Side-chain choices for an antibody against a paired amphipathic helix

A surface built from amphipathic helices sets greasy side chains close beside charged ones. A binder has to cover the former while leaving the latter either a polar partner or access to water. That was the problem posed to an antibody Fv by this target, a paired amphipathic helix sequence from Agaricineae.

Target sequence: MLHLNRDEAVSFVDNVRYSFEQDPGKYDRFLDIMKDLKANVIDPGDVIVQIAALFNGHPSLAREFNAFLPPGYRLHPTGEGPSSCIILYTPEGNTVYPRDYARRGSRS

Starting Fv: VH: QVQLQESGPGLVKPSQTLSLTCSFSGFSLTDYITQVGWIRQPSGKGLEWLAHIDWMGSKTYNPSLKSRLTISKDTSKNQVSLKITSVTAADTAVYFCARSYFFLDFIDSWGQGTLVTVSS VL: DIQMTQSTSSLSASVGDRVTITCRASQSIGNNLNWYQQKPGKAVKLLIYWADYLDSGVPSRFSGSGSGTDYTLTISSLQQEDFATYFCQQDLSDSQTFGQGTKLEIK

Backbone model:
Amino acid sequence: MLHLNRDEAVSFVDNVRYSFEQDPGKYDRFLDIMKDLKANVIDPGDVIVQIAALFNGHPSLAREFNAFLPPGYRLHPTGEGPSSCIILYTPEGNTVYPRDYARRGSRS
Amino acid sequence: QVQLQESGPGLVKPSQTLSLTCSFSGFSLTDYITQVGWIRQPSGKGLEWLAHIDWMGSKTYNPSLKSRLTISKDTSKNQVSLKITSVTAADTAVYFCARSYFFLDFIDSWGQGTLVTVSS
Amino acid sequence: DIQMTQSTSSLSASVGDRVTITCRASQSIGNNLNWYQQKPGKAVKLLIYWADYLDSGVPSRFSGSGSGTDYTLTISSLQQEDFATYFCQQDLSDSQTFGQGTKLEIK
């Protein structure tokens, strides 16, 4: 179950579009990830890795994205500024740091 | 306020092409994850999704009808059109235009519907 | 295609009754289940999206529940304006499908 309603979901997507106004390839990538998540093509564990890489430098977007995730998955930005990094949590209790998921996110 | 309105021929002869136009207001296909599509309902029967087109022009069709359907948009006029070729009596239905969002997909706004009858 | 089944085509009830309408999917669809209300001469209205989210402006007596393959729409205290046909719909696949509908009639 999502932790947000229709209006909140649409508003968040528009915030992502605005934040990537100067980088439309990143917005397109975000939409592809969301389509794959809805269609059960990728699991939430892969989603948080890809989103963390995409939202690097955007801590507020990373924080807001948590509303789309099932219990136990979380993106935790370490600060408020564009140089903050994002720590990942999984339902198994694992903590995944940028060093570890950067390798996973670039594995394509 | 979001509004969608269907326009169609009312009566079409068998084997001809049925053309429908949806005119909408209160939103645009230029800026959002918006999709506009078509659903039909034969008299006394259930709803059948036909097609939708998104803000980028990407088209999705009901696989059972795909060979007979063409959806298109005119973004500057806020219009979406559907053509159904080689119609038969089975294509007699009320046709609805509807709005949804890409990856969210539920239909949040419907037109009033327009009846199209296929008869000799 | 994912088949959506509403086993009850028609249901009679009185104002004030608690009413439950069921819907079953031919495979697991998660929260990709929506409910719509259709009245003669009016536009179809979205009631519930993502299985249990109430759309804006829909009275709180409506609720949705279920997961996997089995879903319900509940009206906690039926009002005169609730007599209508109710459809479930899956949108997990690009080829979305609807249940056959359940007509709710005055007893």

However plausible they seem, all structures and binding effects described here were computed, not measured. HC and LC mark the antibody's heavy and light chains, each numbered sequentially instead of by an antibody scheme. Every design was made from, and compared with, the best one so far, called the parent.

The first design combined HC Y101I with LC Y53R, and the pair was predicted to reduce affinity. In the parent, HC Y101 in CDR-H3 rested on target V10, while LC Y53 in CDR-L2 lay against target N5 and hydrogen-bonded to the backbone of target L2. The variant gave no reliable bound structure. Losing either aromatic ring could have mattered, but the two effects could not be separated.

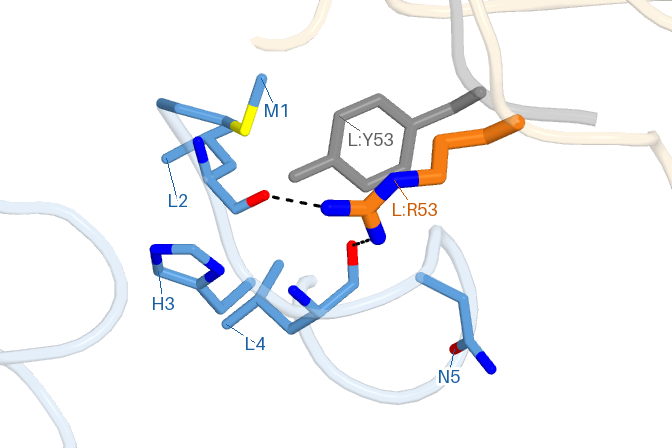
LC Y53R beside target L2, H3, L4 and N5, with the old side chain in gray, the new one in orange and target residues in blue. Only one of the repeated predictions is pictured each time, with dashes for its possible hydrogen bonds; the text follows the consensus of the predictions, so the two can differ.

HC D105Y came out as a neutral substitution for predicted binding. This CDR-H3 aspartate had both leaned on target K38 and formed a salt bridge with it. Tyrosine kept only the packing, and a ring against the lysine's hydrocarbon stem may have offset the lost charge pair. Elsewhere, LC Y53 traded its hydrogen bond for contact with target H3. The parent was retained.

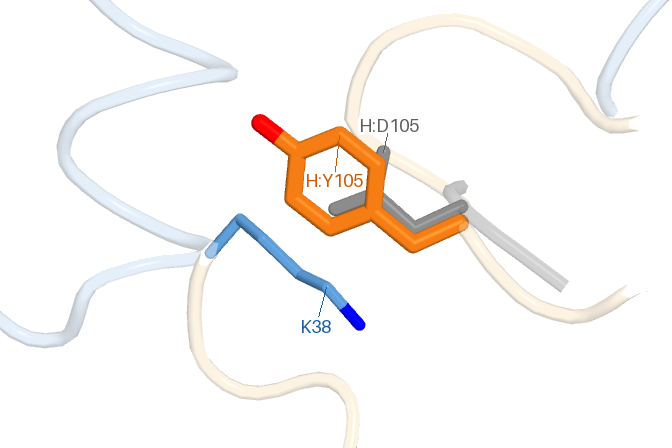
HC D105Y beside target K38.

LC Y53N likely disfavored complex formation, according to the prediction. No dependable placement on the target emerged. Asparagine can form hydrogen bonds, but it is probably too short to reach the backbone of target L2 while covering target N5 as tyrosine did.

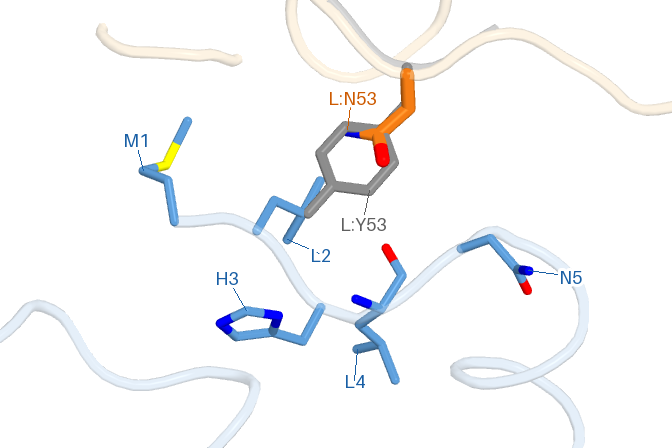
LC Y53N with target residues M1 through N5.

When LC W50F was applied, predicted binding went down. The CDR-L2 tryptophan had spanned target L2 and N5, and the variant could not be positioned with certainty. Aromatic character alone was apparently insufficient, perhaps because a single ring covers less surface than an indole.

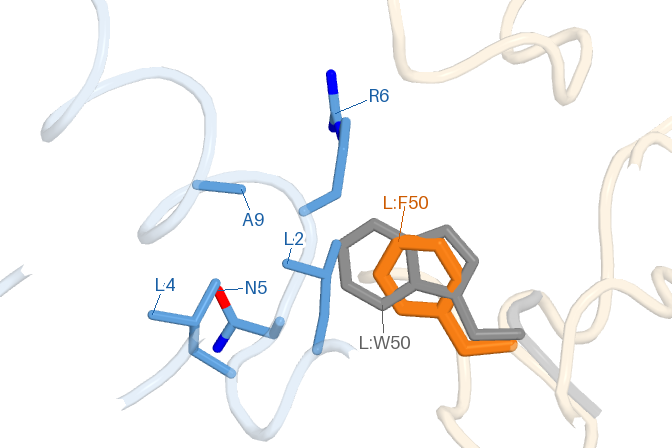
LC W50F among target L2, L4, N5, R6 and A9.

In the modelled complex, HC Y32S was an affinity-enhancing change. The CDR-H1 tyrosine had lain against target D14, whereas serine touched target Y27 and hydrogen-bonded to it. A smaller side chain may have fitted more comfortably against the helices. This design became the parent.

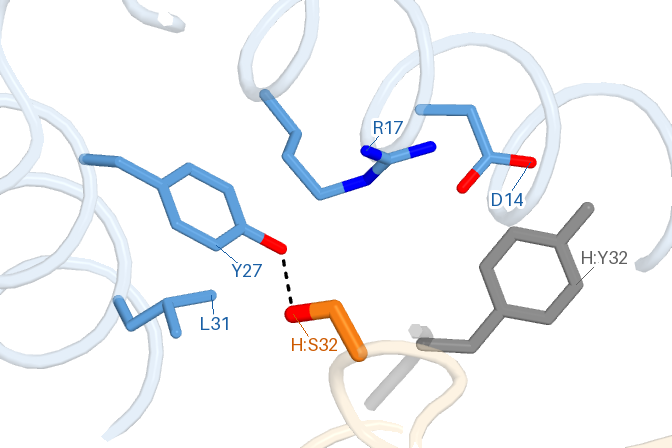
HC Y32S near target D14, R17, Y27 and L31.

LC L92E was a downgrade to predicted binding. In this parent the CDR-L3 leucine only grazed target K38, and a glutamate near a lysine might seem attractive. The variant yielded no trustworthy complex, however, and so faint an original contact did not explain the loss.

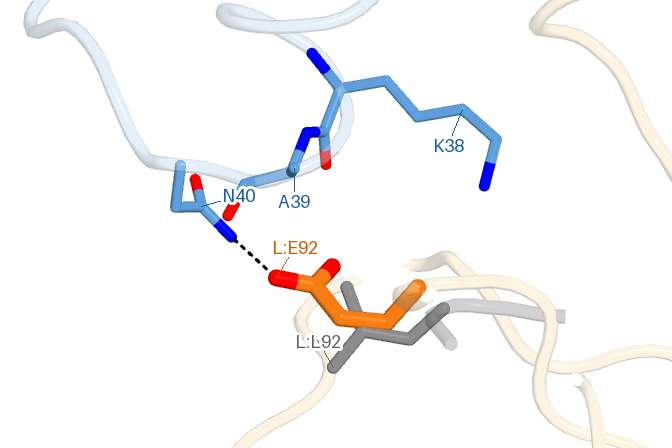
LC L92E near target K38, A39 and N40.

HC S32V was predicted to favor complex formation. Valine gave up the serine's contacts with target Y27 and settled against target V13 and D14. Meanwhile, HC F103 gained a backbone hydrogen bond to target K38, and HC I33 lost touch with target L31. With valine ahead of serine and serine ahead of tyrosine, the position seemed to prefer a compact side chain with some nonpolar surface. Valine was carried forward.

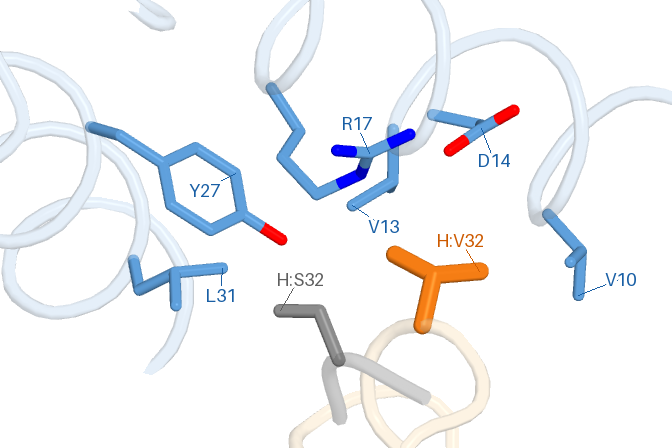
HC S32V among target V13, D14, Y27 and their neighbors.

With HC F102Y applied, computed binding stayed flat. Both rings sat against target L31 and K35 from CDR-H3, and the added hydroxyl found no evident partner. LC N32 picked up packing against target K38, but the parent remained in place.

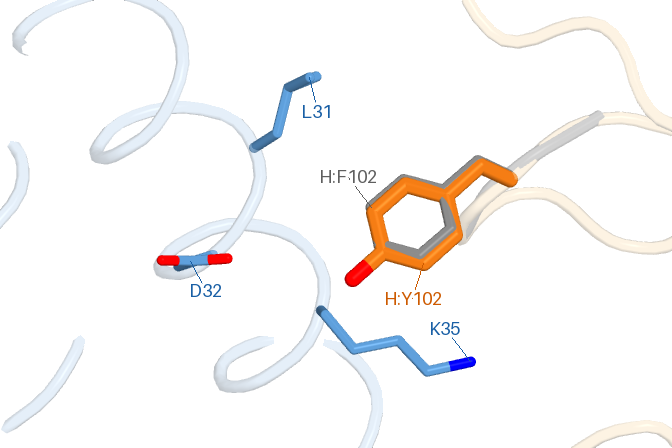
HC F102Y beside target L31, D32 and K35.

Together, HC I33A and HC F106H were computed to reduce affinity. Alanine touched target V10 where isoleucine had touched target V13. Histidine preserved the phenylalanine's contact with target R6 and added a hydrogen bond. Although some neighbors gained contacts, HC F103 also left target V13, LC N32 lost its hydrogen bond to target K38, and LC L92 left target A39. Uncovering nonpolar surface may have outweighed the gains, though neither substitution could be blamed alone.

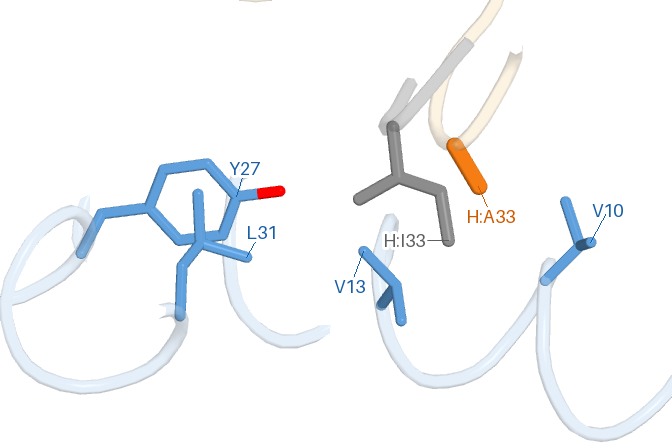
HC I33A near target V10, V13, Y27 and L31.

LC Y49S amounted to a large downgrade in predicted binding. Although a framework residue, this tyrosine had pressed against target R6 and hydrogen-bonded to its backbone. Serine made no lasting contact. Target R6 gained HC Y101 as a neighbor but lost HC F106 and its salt bridge with LC D55, while LC W50 slipped off target N5. The tyrosine therefore appeared to organize a whole cluster of interactions.

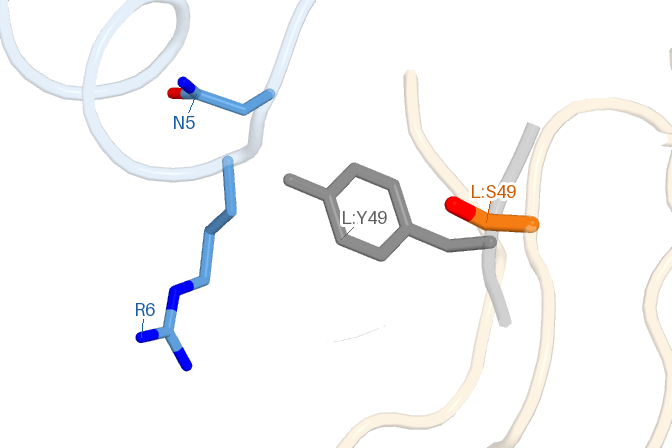
LC Y49S beside target N5 and R6.

LC D55Y was expected to disfavor complex formation strongly. The CDR-L2 aspartate had formed a salt bridge with target R6, and the variant had no well-defined binding mode. Lost negative charge, added bulk or both could have disturbed the arginine's surroundings.

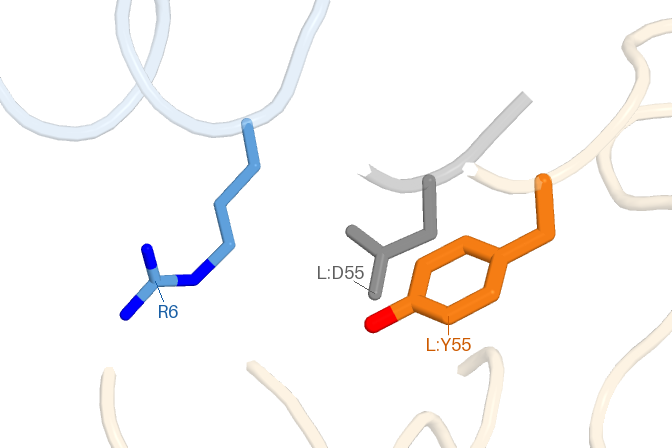
LC D55Y beside target R6.

When HC I33F and LC N31M were applied together, predicted binding fell sharply. HC I33 had rested on target V13, while LC N31 in CDR-L1 merely brushed target M1 and L2. No convincing complex was obtained. Crowding by the larger ring was one possible cause, but a contribution from methionine could not be excluded.

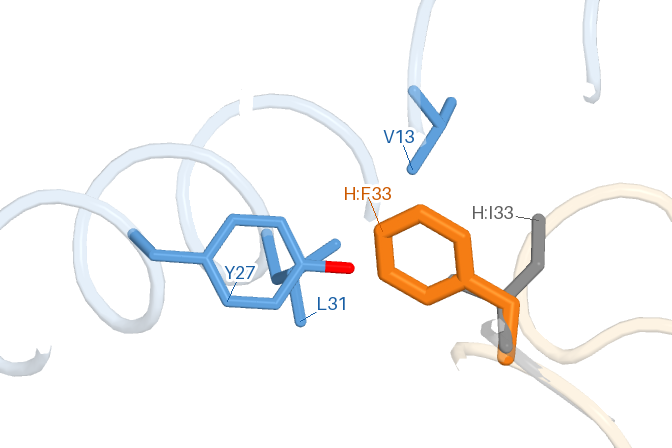
HC I33F, laid onto the parent's pose, near target V13, Y27 and L31.

The pairing of HC M56R with HC F102Y enhanced modelled affinity. Neither methionine nor arginine at this CDR-H2 position held a persistent target contact, and HC Y102 kept the packing on target L31 and K35. Elsewhere, HC Y101 gained contact with target R6, and LC N32 packed against target K38. Because HC F102Y alone had been neutral on the same parent, the gain seemed to require the arginine, by itself or with the tyrosine. The contacts did not show how it acted. Both substitutions passed into the new parent.

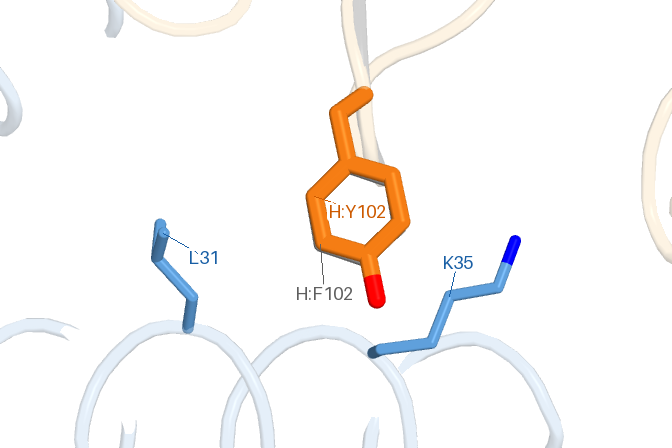
HC F102Y beside target L31 and K35.

HC D105W registered as a downgrade to computed binding. Tryptophan replaced the salt bridge to target K38 with packing on target K35 and K38. Along the same loop, HC Y101 left target R6, HC L104 left target A9, and HC F103 lost its backbone hydrogen bond. Since tyrosine had been tolerated here in an earlier parent, displacement of the loop by the bigger indole was a likelier cause than charge loss alone.

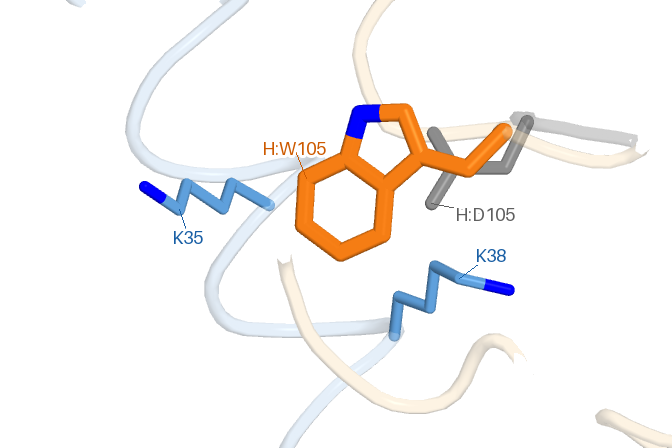
HC D105W beside target K35 and K38.

LC N32W was predicted to leave complex formation essentially unaffected. The CDR-L1 asparagine had both touched and hydrogen-bonded to target K38. Tryptophan retained only the packing, and LC D91 lost its salt bridge to that lysine. These polar contacts seemed dispensable or compensated, and the parent was kept.

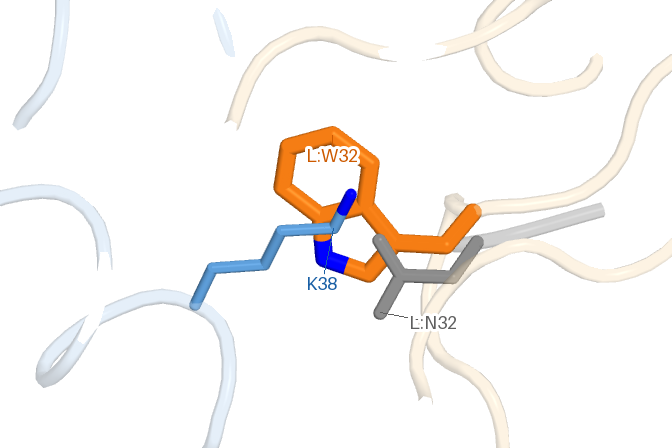
LC N32W beside target K38.

With LC N32G, expected binding stayed level. Glycine scarcely reached target K38, and the backbone hydrogen bond from HC F103 disappeared. Tolerance of both the largest and the smallest residue suggested that this side chain contributed little overall. The parent again stood.

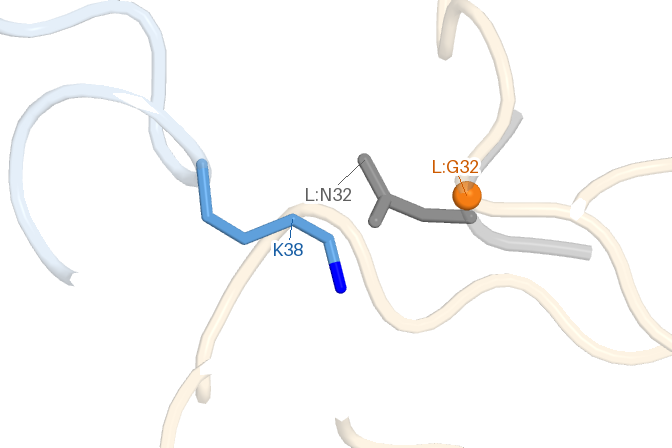
LC N32G beside target K38.

The best design of the series carried HC Y32V, HC M56R and HC F102Y. It ranked far above the start in predicted binding, and its interface was modelled with confidence.

Final Fv: VH: QVQLQESGPGLVKPSQTLSLTCSFSGFSLTDVITQVGWIRQPSGKGLEWLAHIDWRGSKTYNPSLKSRLTISKDTSKNQVSLKITSVTAADTAVYFCARSYYFLDFIDSWGQGTLVTVSS VL: DIQMTQSTSSLSASVGDRVTITCRASQSIGNNLNWYQQKPGKAVKLLIYWADYLDSGVPSRFSGSGSGTDYTLTISSLQQEDFATYFCQQDLSDSQTFGQGTKLEIK

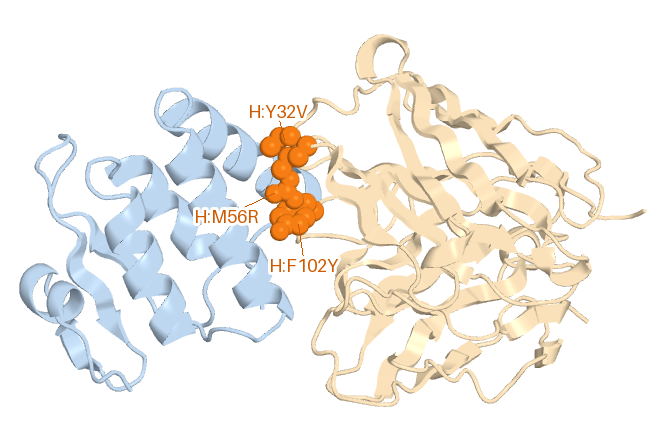
The whole final complex, with the target in pale blue, the binder in pale orange and the side chains that differ from the start as orange spheres.

Above all, the predictions favored preserving the surroundings of target R6 and the loop before it. That meant tyrosines at LC 49 and LC 53, which combined packing with hydrogen bonds to the target backbone, and tryptophan at LC 50. Aspartate was strongly preferred to tyrosine at LC 55, although its salt bridge was not seen in the final model, where HC D108 paired with target R6 and HC Y101 and HC F106 lay against it.

On the nonpolar patch of target V13, L31 and M34, the favored design placed a compact valine at HC 32, isoleucine at HC 33, and aromatic rings at HC 55, HC 102 and HC 103. Arginine at HC 56 was favored alongside HC Y102 despite lacking a steady contact. Target K38 paired with HC D105 and LC D91 but was more forgiving, accepting tyrosine at HC 105 and very different sizes at LC 32. The predictions argued against shrinking the aromatics at LC 49, LC 50 and LC 53, placing tryptophan at HC 105 or glutamate at LC 92, and, on the weaker evidence of paired substitutions, making HC 33 much smaller or larger.